Improving a nanobody's predicted binding to nitroreductase

The target is a nitroreductase from Pseudomonadota: MTTTNGRTADHPVDLTFLKRWSPRAFDTAPIPDQELMTLFEAARWAPSAYNSQPWRFLYAHRDTPGWSTFLGLLNPFNQLWVQHASVLVVVLSARRMIPPGKDAAIDSPSHSLDTGAAWGYLALQAARMDIHAHAMVGFDFEAARRELGVPEDFAIECIIAIGRHGDPSSLPEPLRAREVPSPRRPIAELCAEGGFADLGPGARI

The starting nanobody, numbered sequentially along its chain, is: QVQLVETGGGLVQPGGSLRLSCTASGFINSKLLRTWYRQAPGKQRELVAVINYTGDYTNYTDSVRGRFTISRDNTKNMVYLQMNSLKPEDTAVYYCNVPSSSSWGQGTQVTVSS

Predicted structure:
């Protein structure tokens, strides 16, 4: 029985899946650029349709000229805790792709899904290194596009705050009370053999 | 670097009022919050209040909600903290800050004592 972070797995899995969570308290220690590149390395090995690799990562280290621009993209609530992170990453995905053996681009139906897989790989690698990554959508998407020069054929998917876990007492309420690894729905609510009607009643929003 | 200077502290009786002021020199990205923190002896610095540039977003720690009001005057580049119904528990050094700033001013002492 796999147990860590107050989490117990219903089925045996690698401990890393239970260790990874999205804290908001950071200890303000810098993340060396080499360790950040290791996280991007893990991300780049994610699968994608036609190996199209739609993910792009724009980043800023805290205490560098770009930091205030990246932090200022966040809504006020997120600025309160993200200011202590070591790195901010704006995650993009290419909306179009050129399938193997073709000479023209088509719309990719899976660019966001594929980029989510890369985010997942990044987060798992971070957990193995005692680094935490917290993805959020609470930011100004239009400002991000304008200020970072993102072309229209790229979607802006999320912003990730990266850092090592710090003391939750540094967080204001209610953030402090929520600084615990979250539970998951039971397996029975998430998967079924058959059709949608075969999922349990907890499967609906 | 931005320099922030806090003023307006003092000694006051319980139930009294004070108004703190924050003067900034240097450029502050207008998308960043302006904040007040406080630190009592032997305690960690804690967030008290926040305000955005337009003033349409404010938030407060629970222990001061309804008693303290953060405000700003963008023409003077000033941020204020109006503190009403002061309690001994509000005794602390008060600091203003900007989320992207790693440096703190000297702060202003507020002492609430009967």

All structures and binding outcomes here are computed, not measured.

Problem. The starting design is the first reference, and it has no reliable placement on the target from which to read contacts. Is changing its CDR1 residue Leu32 to Val expected to keep, gain or lose binding?

Solution. It is predicted to lose binding. Valine is shorter and branches nearer the backbone, but this variant cannot be placed either, so the cause is unclear.

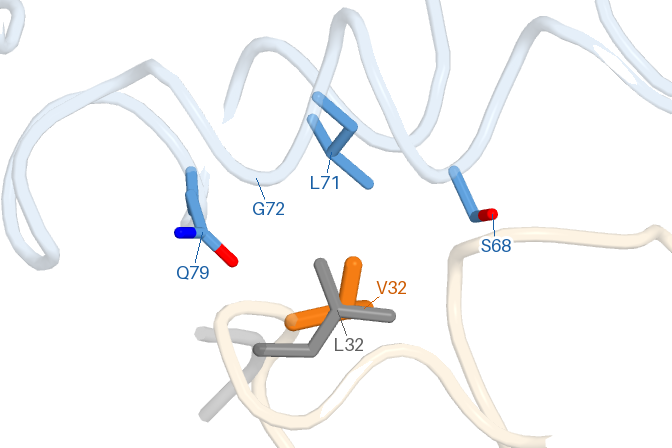
Leu32 to Val, with the old side chain in gray, the new one in orange and target Ser68, Leu71, Gly72 and Gln79 in blue. The close-ups each come from a single predicted structure, whose polar contacts are dashed; the text counts only contacts that most of the models share.

Problem. Could a larger residue at the same position, Leu32 to Phe, cost the binder some of its modelled grip?

Solution. Yes, the predicted grip loosens. Placement remains uncertain, but losses with both a smaller and a larger side chain suggest that leucine's shape matters.

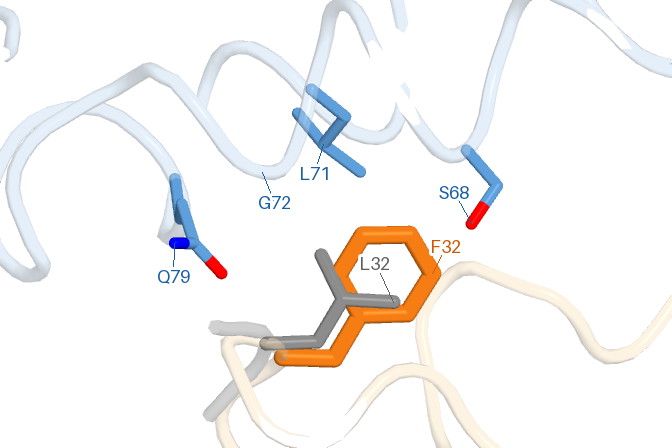
Leu32 to Phe, with target Ser68, Leu71, Gly72 and Gln79.

Problem. The neighboring CDR1 lysine also has no assignable contacts. Would you keep or drop Lys31 to Trp?

Solution. Drop it; predicted binding suffers. A flexible, positive side chain becomes a bulky aromatic one, though no dependable structure shows which difference counts.

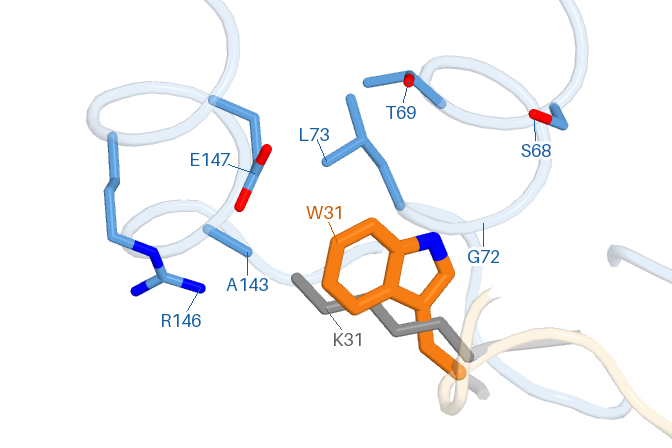
Lys31 to Trp, with target residues including Gly72, Ala143, Arg146 and Glu147.

Problem. In CDR2, still without known contacts, what does Tyr57 to Arg do to predicted affinity?

Solution. It lowers it. The modelled complex is again too uncertain to explain why, and the starting design remains the reference.

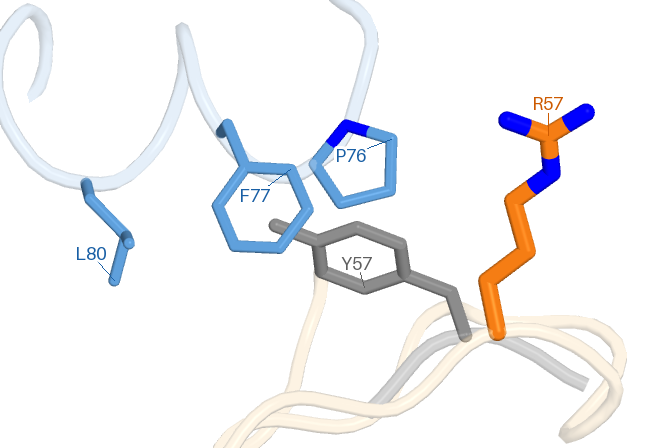
Tyr57 to Arg, with target Pro76, Phe77 and Leu80.

Problem. Ser100 in CDR3 has no established partner. Does Ser100 to Gly reduce predicted binding?

Solution. No, predicted binding increases, and this variant becomes the reference. The nanobody now takes a definite position, with the Gly100 backbone hydrogen bonding to target Gln83. Losing the side chain may give the loop the room or flexibility to make that bond.

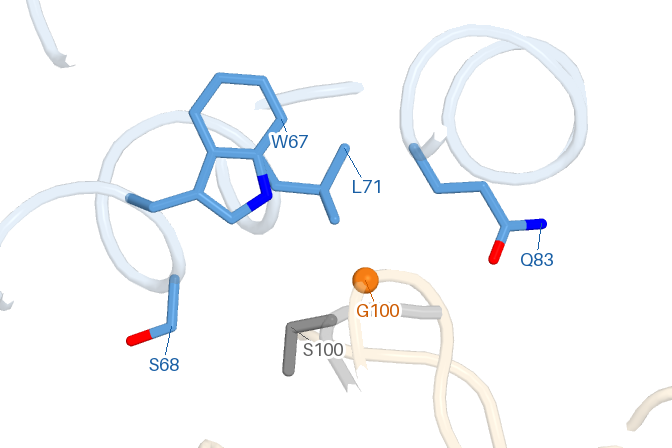
Ser100 to Gly, with target Trp67, Ser68, Leu71 and Gln83.

Problem. In the new reference, binder Tyr57 rests against target Pro76. Should we expect Tyr57 to Phe to keep, gain or lose binding?

Solution. It is predicted to keep about the same binding, and the reference stays. Phenylalanine also meets Pro76, suggesting that the ring makes the contact and the hydroxyl adds little.

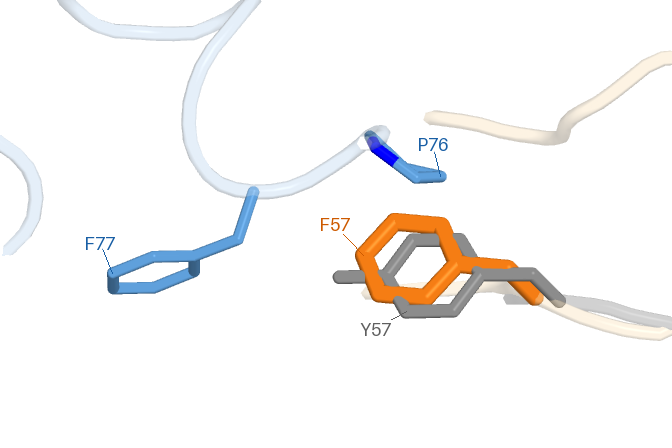
Tyr57 to Phe, with target Pro76 and Phe77.

Problem. Asn29 in CDR1 hydrogen bonds to the backbone of target Ser68. Could Asn29 to Leu weaken the modelled grip?

Solution. Yes, the predicted grip loosens greatly, and the binder no longer settles in a clear position. Leucine is similar in size but its side chain cannot hydrogen bond, so a polar anchor is probably lost.

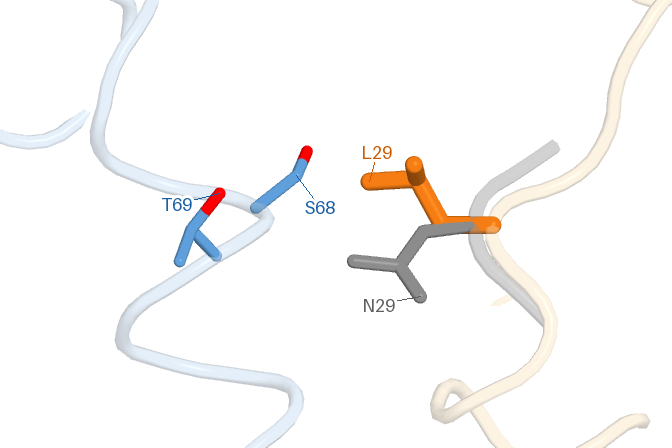
Asn29 to Leu, with target Ser68 and Thr69.

Problem. This step revisits Tyr57 to Arg, now that the binder's tyrosine lies against target Pro76. Would you keep it or drop it?

Solution. Drop it; predicted binding suffers badly, and no trustworthy placement remains. A flexible, charged chain is probably a poor replacement for a flat ring against the nonpolar proline.

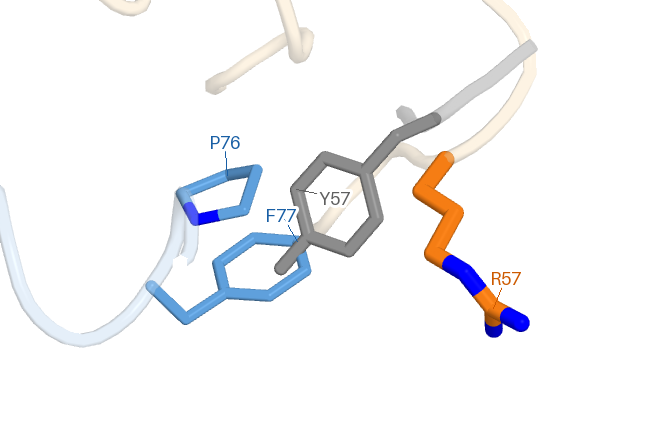
Tyr57 to Arg, with target Pro76 and Phe77.

Problem. Pro99 in CDR3 touches target Gln83. What does Pro99 to Gln do to computed affinity?

Solution. It lowers it, and the modelled placement becomes unreliable. Although two glutamines could hydrogen bond, the result suggests that a polar side chain serves less well here than proline's nonpolar surface.

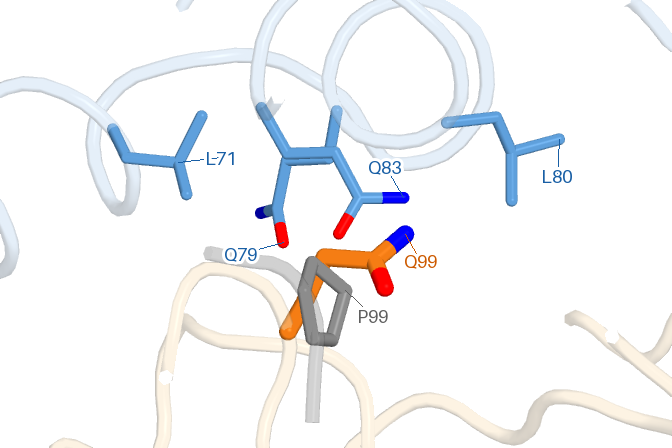
Pro99 to Gln, with target Leu71, Gln79, Leu80 and Gln83.

Problem. Leu33 in CDR1 nestles among target Pro76, Gln79 and Leu80, and its backbone hydrogen bonds to Gln79. Does Leu33 to Tyr reduce predicted binding?

Solution. Yes, predicted binding falls sharply, leaving no credible arrangement of the complex. The larger ring may crowd this patch and pull the backbone away from Gln79.

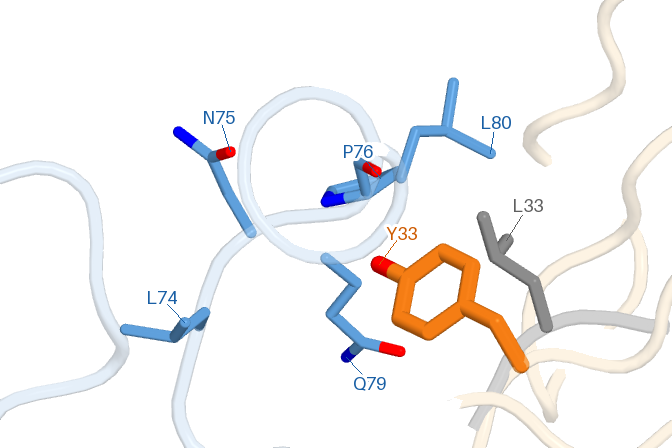
Leu33 to Tyr, with target residues including Pro76, Gln79 and Leu80.

Problem. Binder Lys31 touches target Gly72 and Glu147, bonds through its backbone to Gln79, and lies near the similarly charged Arg146. Could Lys31 to Tyr cost some modelled grip?

Solution. Yes, the predicted grip loosens, and the binder's position becomes uncertain. Tyrosine removes any repulsion from Arg146, but also the charge attraction to Glu147. Together with the tryptophan result, this suggests that a flexible, positive side chain suits the site better than an aromatic one.

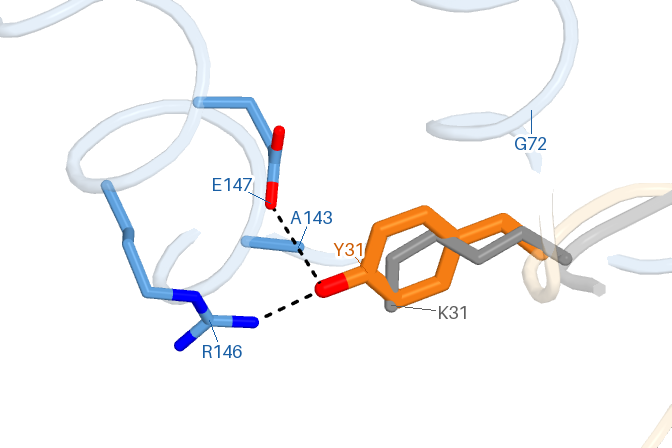
Lys31 to Tyr, with target Gly72, Ala143, Arg146 and Glu147.

Problem. Return to binder Pro99, which contacts target Gln83. Would you keep or drop Pro99 to Ile?

Solution. Keep it; predicted binding improves greatly, and the reference now carries Ile99 and Gly100. Isoleucine reaches target Gln79 and Leu80 as well as Gln83, although binder Leu47 loses contact with Leu80. Broader nonpolar packing probably explains the gain, which would also account for glutamine's poor showing.

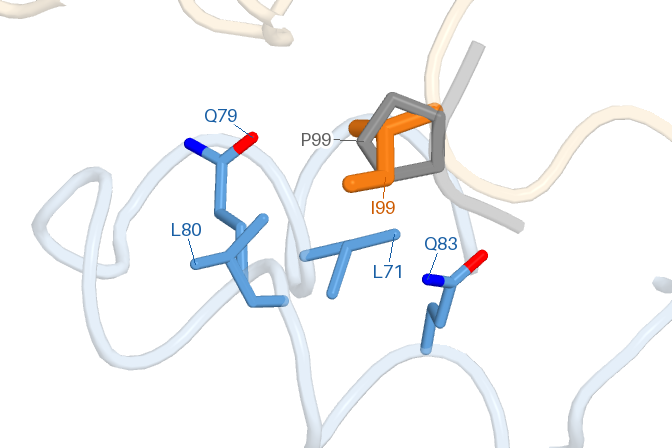
Pro99 to Ile, with target Leu71, Gln79, Leu80 and Gln83.

Problem. Val50 in CDR2 sits against target Leu80. What does Val50 to Trp do to predicted affinity?

Solution. It lowers it, so valine stays. Tryptophan still meets Leu80 but finds no new partner, and its bulk may be hard to accommodate.

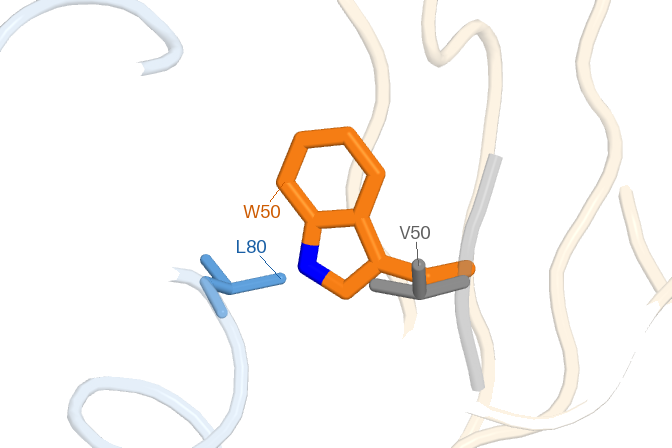
Val50 to Trp, with target Leu80.

Problem. With Ile99 in place, binder Tyr57 still leans on target Pro76. Does Tyr57 to Phe reduce predicted binding in this setting?

Solution. No, predicted binding roughly holds, and the reference keeps tyrosine. Phenylalanine touches target Phe77 and Leu80 in addition to Pro76, while binder Asn29 loses its bond to target Ser68. These changes may offset each other.

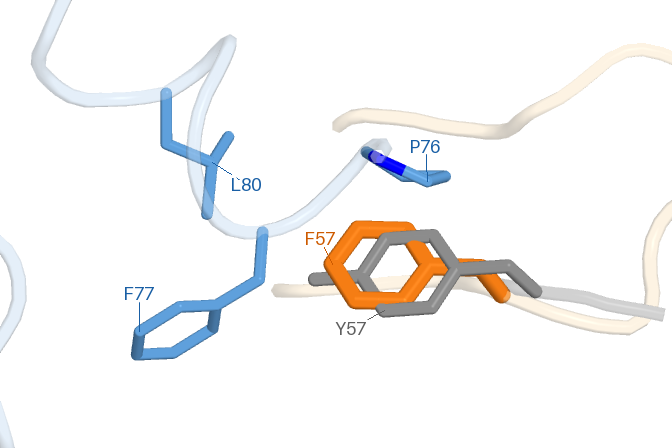
Tyr57 to Phe, with target Pro76, Phe77 and Leu80.

Problem. Binder Leu32 now lies against target Ser68, Leu71 and Gly72. Is Leu32 to Phe expected to keep, gain or lose binding at this step?

Solution. It is predicted to lose a great deal. The ring touches the same residues, but binder Asn29 loses its bond to target Ser68, binder Leu33 stops packing against target Gln79, and binder Lys31 moves away from target Arg146. The extra bulk seems to displace the surrounding CDR1 loop.

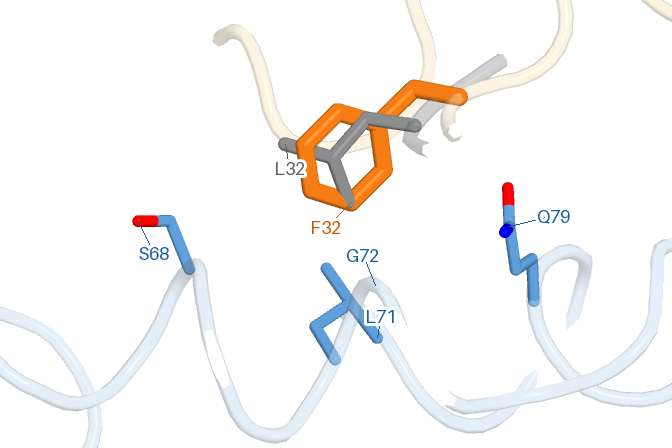
Leu32 to Phe, with target Ser68, Leu71, Gly72 and Gln79.

Problem. Binder Lys31 still contacts target Gly72, Gln79 and Glu147, close to Arg146. Could Lys31 to Arg cost the binder some modelled grip?

Solution. No, the predicted grip tightens, and the substitution joins the reference. Arginine keeps lysine's contacts and adds a salt bridge to target Glu147, a hydrogen bond to the Gly72 backbone and packing against Ala143. Its longer reach and extra hydrogen bond donors probably outweigh the continued nearness of Arg146 and a lost contact between binder Leu32 and target Ser68.

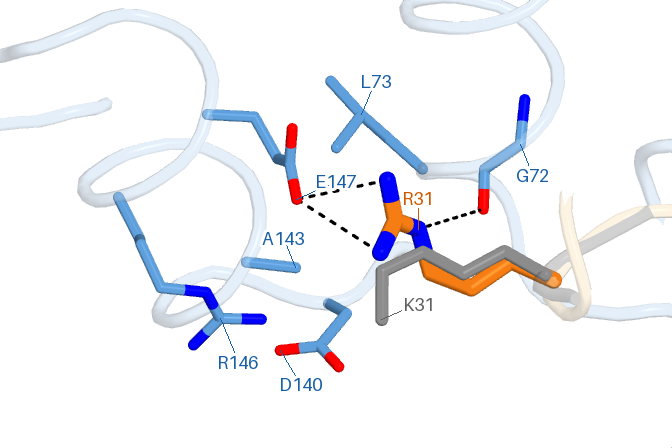
Lys31 to Arg, with target residues including Gly72, Ala143, Arg146 and Glu147.

The best design overall combines Lys31 to Arg, Pro99 to Ile and Ser100 to Gly. It is predicted to bind far better than the start, with moderate confidence in the modelled interface.

Its sequence is: QVQLVETGGGLVQPGGSLRLSCTASGFINSRLLRTWYRQAPGKQRELVAVINYTGDYTNYTDSVRGRFTISRDNTKNMVYLQMNSLKPEDTAVYYCNVIGSSSWGQGTQVTVSS

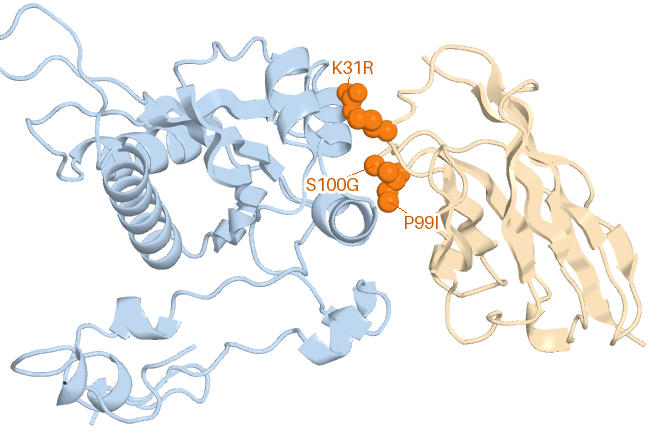
The final complex, with the target in pale blue, the binder in pale orange and side chains that differ from the start as orange spheres.

For this target, the predictions favor a binder that covers the helical surface from Ser68 to Gln83 and reaches across to Glu147. CDR1 carries much of the interface. It does best with a hydrogen bonding asparagine at 29, a long, positive arginine at 31, and leucines at 32 and 33, while the backbones of 31 and 33 bond to target Gln79.

In CDR2, the predictions favor a compact valine at 50 against target Leu80 and an aromatic ring, tyrosine or phenylalanine, at 57 against target Pro76. In CDR3, they favor a nonpolar isoleucine at 99 and a glycine at 100 whose backbone bonds to target Gln83. They argue against aromatic bulk at binder positions 31, 32, 33 and 50, and against leucine at 29, valine at 32, arginine at 57 and glutamine at 99.